# Designing a minibinder for BrxF

The target is the BREX-3 system P-loop-containing protein BrxF from Limosilactobacillus mucosae.

Target sequence: MNDELLKAIQQSVNDIQGNYYKLKVIKTKSANVNELCKKLGLPYINVNLQLSLFLMKNQSKNNPLTAQQWINNLCKNYQVIVLDYFELLYKPSLKLQPISLMRNLSKYNGIILIWRYDVHRCSNGKISLVYANPNHLEYQIDDITTEEYMGEDYEI

Starting binder: MTQAERDQKIKDLALKVAEVVLQQPFEEEELDKLEDAYDDLFNVIVTSDTDEAEFKDLVDKVIDALEEMAQ

The two are predicted to dock like this:
């Protein structure tokens, strides 16, 4: 069972209370995050799935602002929300900076991001989230603080 | 099929759907089959109560709808 990941999610919720940026990034490849969130009573969103459904149903308004408005409205409904599978936010046509956007929104509401890609610890202590474009043409690199990061080794 | 394999298929499919609908506008009738298939898959995913054959059938229906729209 994924007890370590469950505890990491619980700890993330506790850690963000009182922070200016209520953002936590959990590095995991576990497929069980939704079930763990159900156990904790936390809202869990598969962003790729829900955003693609929204874009399809609102096609006359398909522009970069529409996706940003959608994520803004989603996050404001919850004191804490867990966002998983958000690769769609990296699509160049949406013209978003996903980590910066989430950090900014996290001033008002708690946001826990499930990160499934590379994380690099730089020699200067910086933690970098590295997303490789599916076409392998560009990397997106975003820095986060050690306070914002939950480490690895949760269920392989 | 493991849950990780299912999650990967769902990710790939969602990105493909978004790619198609962001490329150009479609008439409502053109989207109906895709919307119905995707709604069905979405509802099944959120219940997490699907056997493998049902999951594969729902994914195949979305792929079929996407292919019809590409023609």
């Amino acid at each position: 069972m994924n007890d370590e990941l469950l505890k990491a999610i619980q700890q993330s919720v506790n850690d963000i209370q009182g922070n200016y940026y209520k953002l936590k990034v959990i590095k995991t490849k576990s497929a069980n995050v939704n079930e763990l969130c159900k156990k904790l009573g936390l809202p869990y969103i598969n962003v790729n799935l829900q955003l693609s459904l929204f874009l399809m149903k609102n096609q006359s308004k398909n522009n970069p602002l529409t996706a940003q408005q959608w994520i803004n409205n989603l996050c404001k409904n919850y004191q804490v929300i867990v966002l998983d599978y958000f690769e769609l936010l990296y699509k160049p046509s949406l013209k978003l900076q996903p980590i910066s956007l989430m950090r900014n929104l996290s001033k008002y509401n708690g946001i826990i991001l499930i990160w499934r890609y590379d994380v690099h610890r730089c020699s200067n202590g910086k933690i970098s989230l590295v997303y490789a474009n599916p076409n392998h043409l560009e990397y997106q690199i975003d820095d986060i603080t050690t306070e914002e990061y939950m480490g690895e080794d949760y269920e392989i | 099929m493991t849950q990780a394999e299912r999650d990967q298929k769902i990710k790939d499919l969602a990105l493909k759907v978004a790619e198609v609908v962001l490329q150009q506008p479609f008439e409502e009738e053109e989207l109906d089959k895709l919307e119905d298939a995707y709604d069905d898959l979405f509802n099944v995913i959120v219940t997490s109560d699907t056997d493998e054959a049902e999951f594969k059938d729902l994914v195949d229906k979305v792929i079929d709808a996407l292919e019809e729209m590409a023609q």

Every structure and binding effect described here is computed, not measured.

## 1. Leu22Tyr

Problem: Leu22, in the binder's first helix, rests against the target's Leu55, Asn62 and Lys91. What happens if it becomes tyrosine?

Solution: Predicted affinity is much lower, and the variant cannot be placed reliably on the target. A rigid, polar-tipped ring may suit this spot less well than an aliphatic chain. The starting binder remains the parent sequence.

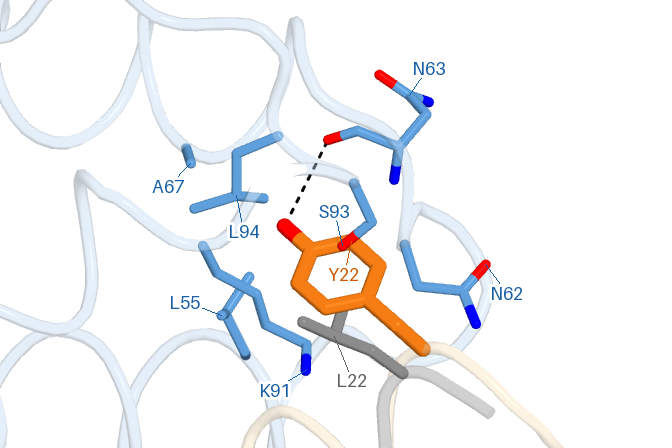
Leu22Tyr, with the old side chain gray, the new one orange, and target residues including Leu55, Asn62 and Lys91 blue. Here and below, any dashes link polar atoms that lie close in one sampled model; the text goes by what most predictions agree on, which may be fewer bonds.

## 2. Val21Leu/Leu22Ala/Leu31Ile/Ala53Ser

Problem: Beside binder Leu22, Val21 contacts target Leu55 and Met56, and its backbone hydrogen-bonds to Gln59 and Asn62. Leu31 in helix 2 grazes the target, while Ala53 in helix 3 makes no lasting contact. How do these edits fare together?

Solution: The combination is computed to be strongly unfavorable and is dropped. No dependable complex emerges. Enlarging one contact residue while shrinking its neighbor may spoil the fit around target Leu55, though no edit is isolated.

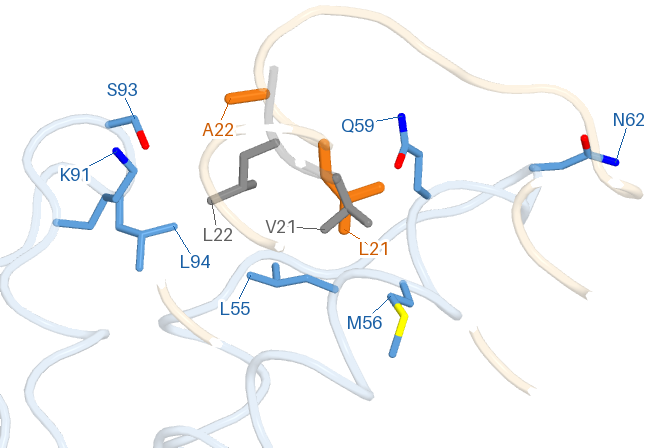
Val21Leu/Leu22Ala near target Leu55, Met56 and Asn62.

## 3. Lys11Val

Problem: Binder Lys11, in helix 1, lies against target Glu87. Does removing its charge matter?

Solution: Predicted binding is essentially unchanged, so the parent sequence keeps lysine. Valine still touches Glu87, suggesting that the charge adds little. Elsewhere, binder Leu15 gains contact with target His136, while the hydrogen bond to target Asn62 and a salt bridge to target Lys57 disappear.

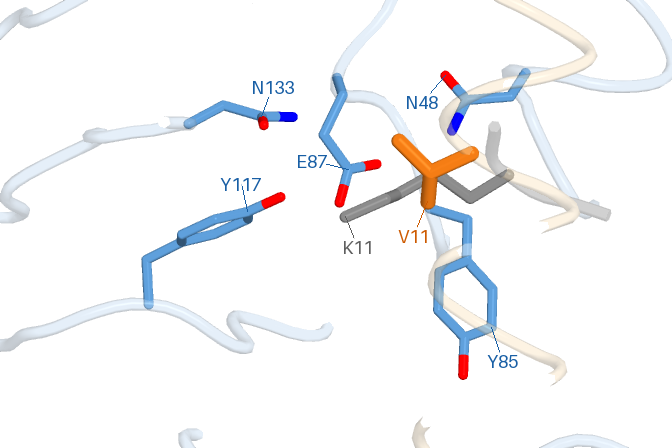
Lys11Val beside target Asn48, Tyr85 and Glu87.

## 4. Ala14Met

Problem: Ala14 in the binder's first helix meets target Asn48. What does a longer side chain do here?

Solution: Predicted binding is sharply reduced, and alanine stays. The variant has no clear docking position, perhaps because the helix lies too close to Asn48 to accommodate methionine.

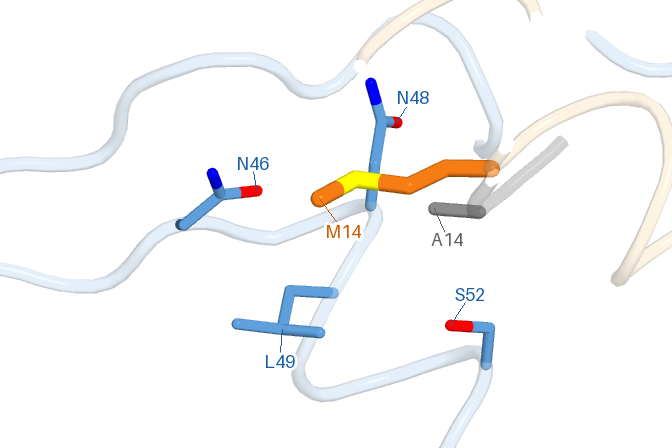
Ala14Met with target Asn46, Asn48, Leu49 and Ser52.

## 5. Leu22Pro/Pro25Ile/Phe26Leu/Asp39Glu

Problem: Binder Leu22 contacts target Leu55. In the following loop, Pro25 brushes target Gln59 and the Phe26 backbone hydrogen-bonds to it. Asp39 in helix 2 forms a salt bridge with target Lys57. What follows from changing all four?

Solution: Predicted affinity is far lower, and the parent sequence stands. The binding arrangement becomes uncertain. Proline lacks the backbone hydrogen that helices rely on and may distort helix 1, but the other edits could also contribute.

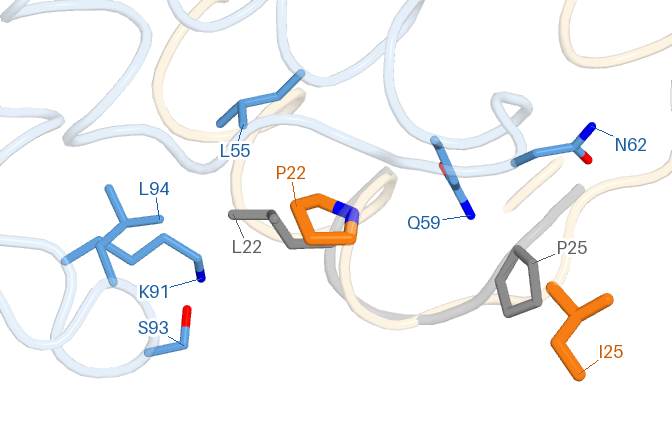
Leu22Pro/Pro25Ile near target Leu55, Gln59 and Asn62.

## 6. Asp7Asn/Ala18Leu/Ile45Glu/Ser48Ile

Problem: In binder helix 1, Asp7 hydrogen-bonds to target Tyr85 and Ala18 touches target Leu88. Ile45 in helix 2 meets target Leu49, and loop residue Ser48 skims target Glu35. How does this variant compare?

Solution: It is computed to be highly unfavorable and is discarded, with no trustworthy placement. A charge beside hydrophobic Leu49 and crowding at binder position 18 are both plausible causes.

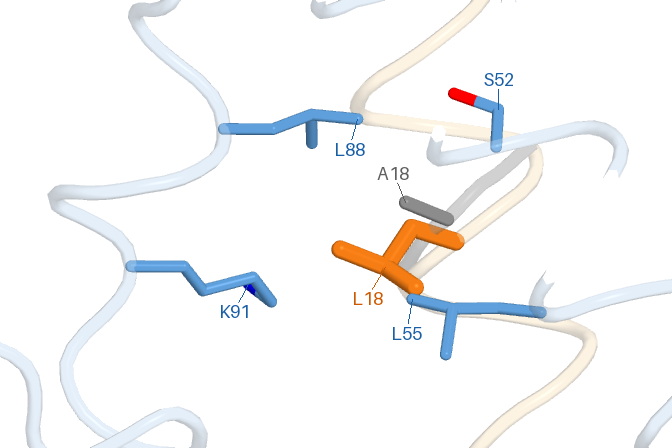
Ala18Leu among target Ser52, Leu55, Leu88 and Lys91.

## 7. Ile45Arg

Problem: Binder Ile45 leans on target Leu49. How does arginine, with its long stem and charged tip, serve instead?

Solution: Predicted binding is greatly reduced, so isoleucine remains. No convincing complex is found, and the likely loss is a compact hydrophobic partner for Leu49.

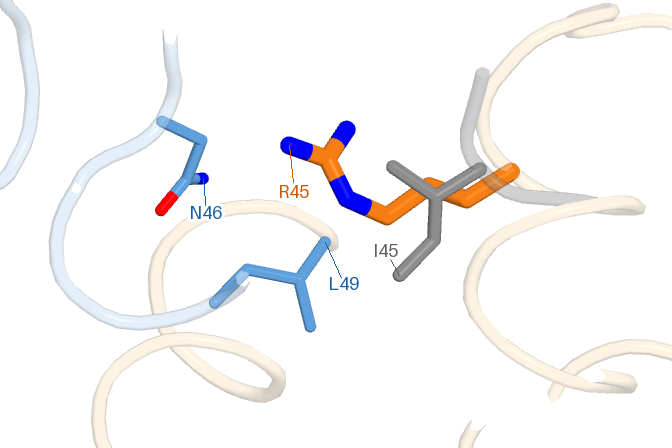
Ile45Arg, overlaid on the parent's pose, with target Asn46 and Leu49.

## 8. Glu19Asp

Problem: Glu19 in binder helix 1 makes only glancing contact with target Lys91. What comes of shortening it by one carbon?

Solution: Predicted affinity is higher, and this variant becomes the parent sequence. Asp19 forms a salt bridge with Lys91, probably because the shorter chain positions its charge better. Binder Leu31 now rests on target Gln59, although binder Val21 and Gln24 lose their backbone bonds to that residue and Leu22 leaves target Lys91.

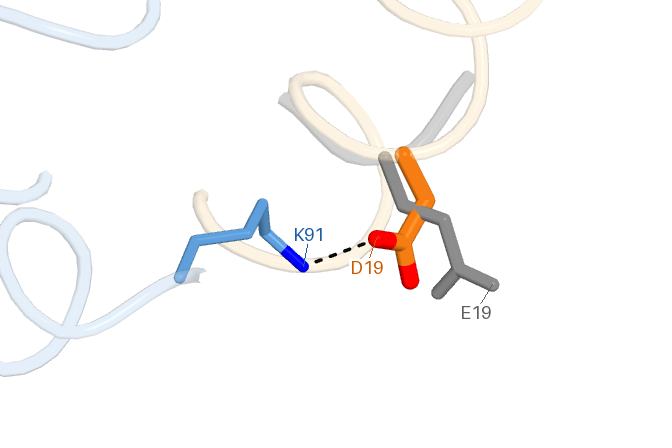
Glu19Asp beside target Lys91.

## 9. Gln3Trp/Lys11Gly/Ala18Val/Phe26Leu

Problem: Along binder helix 1, Gln3 touches target Ala31, Lys11 touches target Glu87, and Ala18 meets target Leu88 and Lys91. The loop's Phe26 bonds through its backbone to target Gln59. What do these replacements do?

Solution: Predicted affinity is much lower, and none is kept. The variant's position is unresolved, but glycine and beta-branched valine both tend to weaken helices, which may be part of the reason.

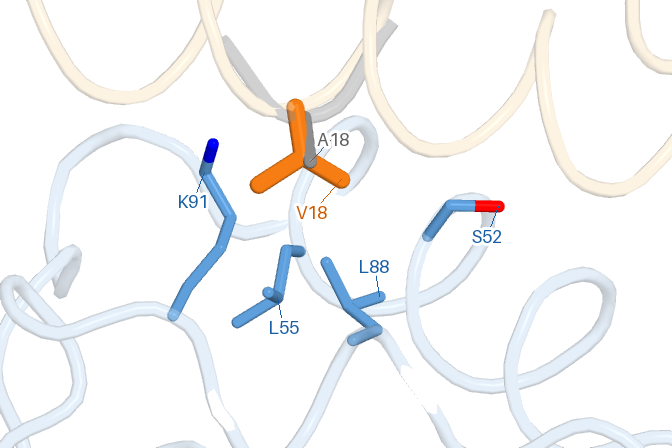
Ala18Val facing target Leu55, Leu88 and Lys91.

## 10. Lys11Asn/Leu15Phe/Pro25Glu/Phe26Tyr

Problem: In helix 1, binder Lys11 and Leu15 contact target Glu87 and Leu88, respectively. In the loop, Pro25 grazes target Gln59 and Phe26 hydrogen-bonds to it. Which way does this set move the prediction?

Solution: Predicted binding is improved, and all four edits enter the parent sequence. Asn11 hydrogen-bonds to target Asn48 and touches Tyr85, while Phe15 spans target Glu87 and Leu88. Glu25 settles against target Gln59, and Tyr26 keeps the backbone bond. Binder Val17 also reaches target Ser52 and Met56, and Leu22 regains target Lys91. Helix 1 seems better seated, though no single edit can take the credit.

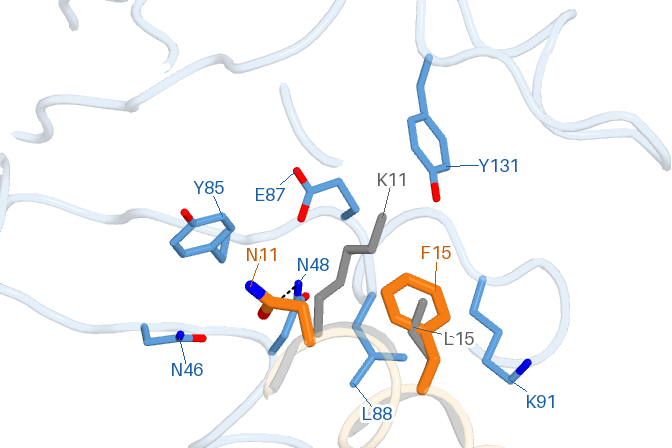
Lys11Asn/Leu15Phe with target Asn48, Tyr85, Glu87 and Leu88.

## 11. Lys16Arg

Problem: Binder Lys16 sits in helix 1 without a persistent target partner. Does arginine make a difference?

Solution: Predicted binding is about unchanged, and lysine is retained. Arginine finds no partner either, presumably because this position faces away from the interface.

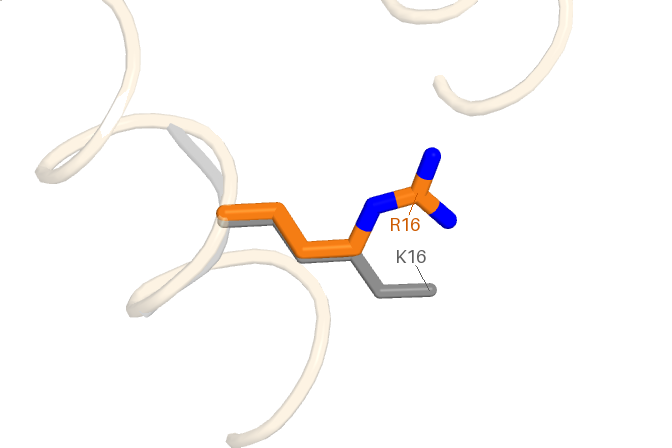
Lys16Arg, with no target residue near enough to show.

## 12. Ala18Phe

Problem: Binder Ala18 touches target Leu88 from helix 1. What is the effect of an aromatic ring here?

Solution: The edit is computed to be strongly unfavorable, leaving the parent sequence as it is. Phe18 reaches target Leu55, Leu88, Lys91 and Leu94, and binder Phe15 gains Lys91. However, binder Val17 loses target Ser52 and Met56, and Val21 loses target Leu55. With these neighbors, the ring may wedge the helix away.

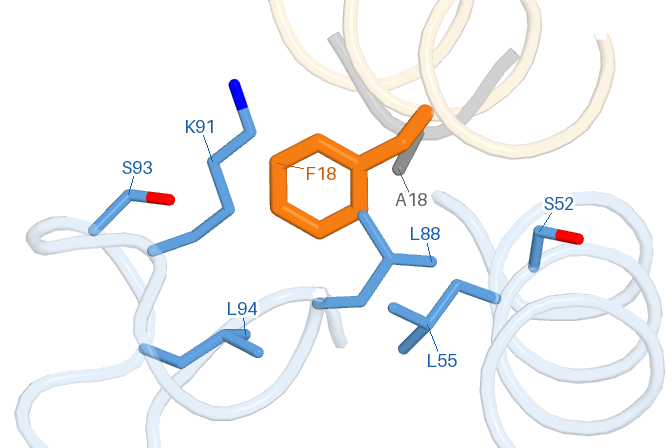
Ala18Phe among target Leu55, Leu88, Lys91 and Leu94.

## 13. Glu25Gln/Tyr38Ile/Phe42Trp/Ile45Leu

Problem: The binder loop's Glu25 touches target Gln59. In helix 2, Tyr38 lies across target Leu49, Ser52, Leu53 and Met56, hydrogen-bonding to Ser52. Phe42 covers target Leu49, Gln50 and Leu53, and Ile45 also meets Leu49. How does this reshaped surface perform?

Solution: Predicted affinity is far lower, and the variant is set aside. Gln25 keeps its contact, but Ile38 loses target Leu49 and Ser52, Trp42 loses target Leu53, and Leu45 scarcely reaches Leu49. Poorer coverage of this hydrophobic patch and the missing hydrogen bond probably share the blame.

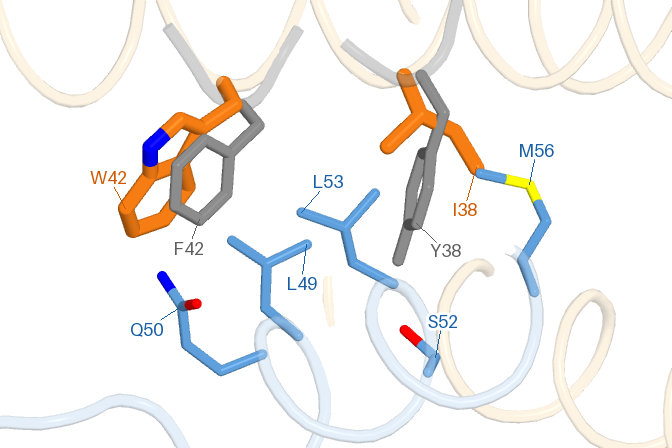
Tyr38Ile/Phe42Trp against target Leu49, Ser52, Leu53 and Met56.

## 14. Ala18Phe/Leu22Met/Glu28Pro/Phe42Glu

Problem: In binder helix 1, Ala18 touches target Leu88, and Leu22 contacts target Leu55, Asn62, Lys91 and Leu94. In helix 2, Glu28 has no regular partner, while Phe42 covers target Leu49, Gln50 and Leu53. What is the combined result?

Solution: Predicted affinity is higher, making this the new parent sequence. Phe18 reaches target Leu55, Leu88, Lys91 and Leu94, while Met22 only brushes the surface. Glu42 preserves the old ring's contacts and adds a hydrogen bond to target Gln50, and Pro28 stays off the interface.

Binder Val17 loses target Met56, but unlike in variant 12, it keeps Ser52, and Val21 keeps target Leu55. Since Ala18Phe alone is computed to be unfavorable, its companions matter. Flexible Met22 may make room for the ring, although that pairing is not tested separately.

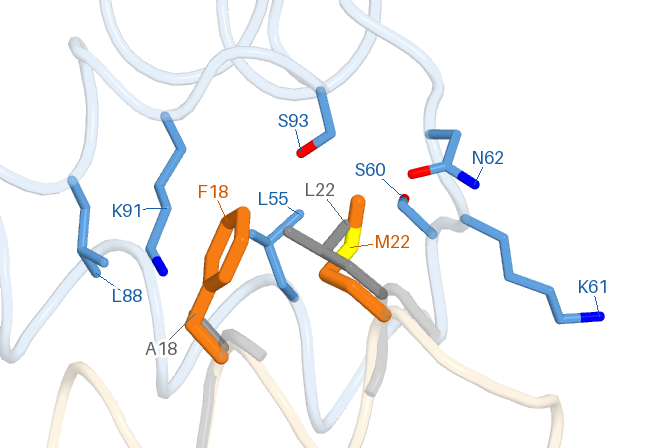
Ala18Phe/Leu22Met near target Leu55, Asn62, Leu88 and Lys91.

## 15. Glu35Asp

Problem: Binder Glu35, in helix 2, rests against target Met56 and Lys57. What does a shorter acid change?

Solution: Predicted binding is effectively unchanged, so glutamate stays. Asp35 keeps the Met56 contact and forms a salt bridge with Lys57. That may add little because binder Asp39 already pairs with the same lysine.

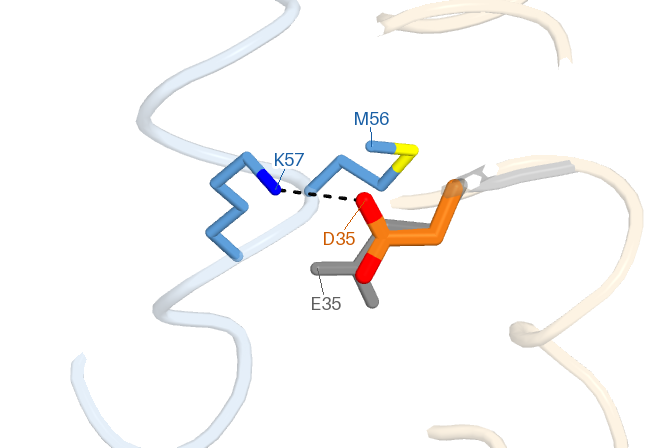
Glu35Asp beside target Met56 and Lys57.

## 16. Met22Tyr/Leu34Tyr/Glu42Lys/Thr47Gln

Problem: Binder Met22 lightly touches the target around Leu55 and Leu94. In helix 2, Leu34 meets target Met56, Glu42 hydrogen-bonds to target Gln50, and Thr47 skims target Lys38. How do these edits play out?

Solution: Predicted binding is greatly reduced, and the parent sequence is retained. Tyr22 contacts target Lys61, Ser93 and Leu94, and Tyr34 still meets Met56. Lys42 holds only target Leu53, and Gln47 has no stable partner. The losses at binder position 42 may matter, as may tyrosine at 22, which is computed to be unfavorable alone in variant 1.

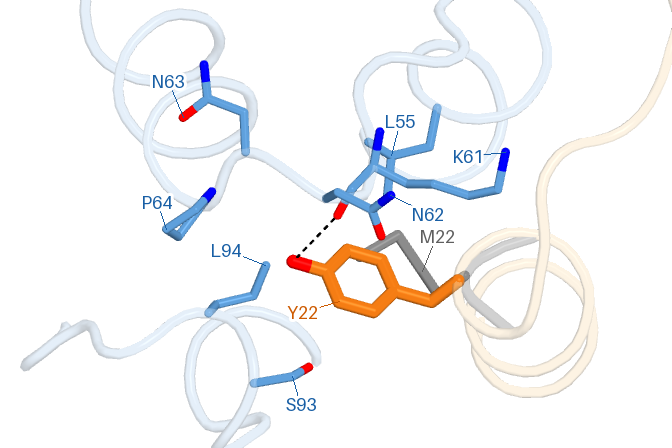
Met22Tyr with target Lys61, Ser93 and Leu94.

## 17. Asp7Asn/Gln24Asn/Leu31Gln/Tyr38Asp

Problem: Binder Asp7 in helix 1 bonds to target Tyr85, and the loop's Gln24 has no lasting contact. In helix 2, Leu31 touches target Gln59, and Tyr38 covers the patch around target Ser52. What happens when all four change?

Solution: The set is computed to be highly unfavorable and is not adopted. Asp38 touches only target Met56 and Lys57, Gln31 loosens from target Gln59, and binder Tyr26 and Glu35 lose their contacts. There are gains, including hydrogen bonds from Asn7 to target Ala31 and from Asn24 to target Lys61. Replacing a well-packed ring with a small charged group plausibly outweighs them.

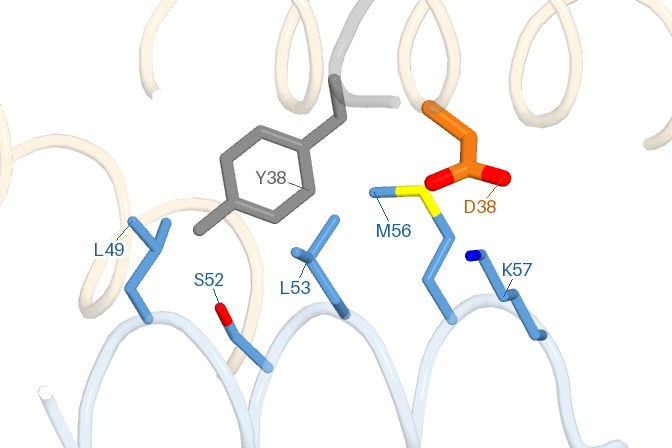
Tyr38Asp with target Leu49, Ser52, Leu53, Met56 and Lys57.

## What the predictions favor

The best design is variant 14, whose predicted affinity is far higher than the starting binder's. It carries Lys11Asn/Leu15Phe/Ala18Phe/Glu19Asp/Leu22Met/Pro25Glu/Phe26Tyr/Glu28Pro/Phe42Glu.

Final binder: MTQAERDQKINDLAFKVFDVVMQQEYEPEELDKLEDAYDDLENVIVTSDTDEAEFKDLVDKVIDALEEMAQ

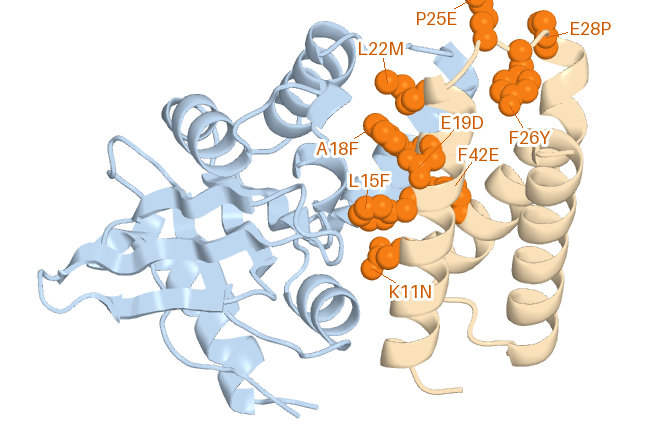
The final complex, with the target pale blue, the binder pale orange, and side chains that differ from the start as orange spheres.

On binder helix 1, the predictions favor small Ala14 against target Asn48 and a short acid at position 19 for target Lys91, each supported by a single edit. Evidence from combined edits favors polar Asn11 near target Asn48, and aromatic Phe15 and Phe18 over target Leu88. Phe18 is favored only alongside other edits, including flexible Met22.

On helix 2, the modelled interface rests on Leu34, Tyr38 and Ile45 covering the target's hydrophobic strip of Leu49, Leu53 and Met56. Binder Tyr38 and Glu42 add hydrogen bonds to target Ser52 and Gln50, while Asp39 pairs with target Lys57. Between the helices, the loop backbone holds target Gln59.

The predictions argue against bulk at binder position 14, tyrosine at 22 and charge at 45. Less directly, they also discourage replacing Tyr38 or putting glycine or proline into helix 1. An extra contact is not enough to raise predicted affinity, especially when it displaces the packing around it.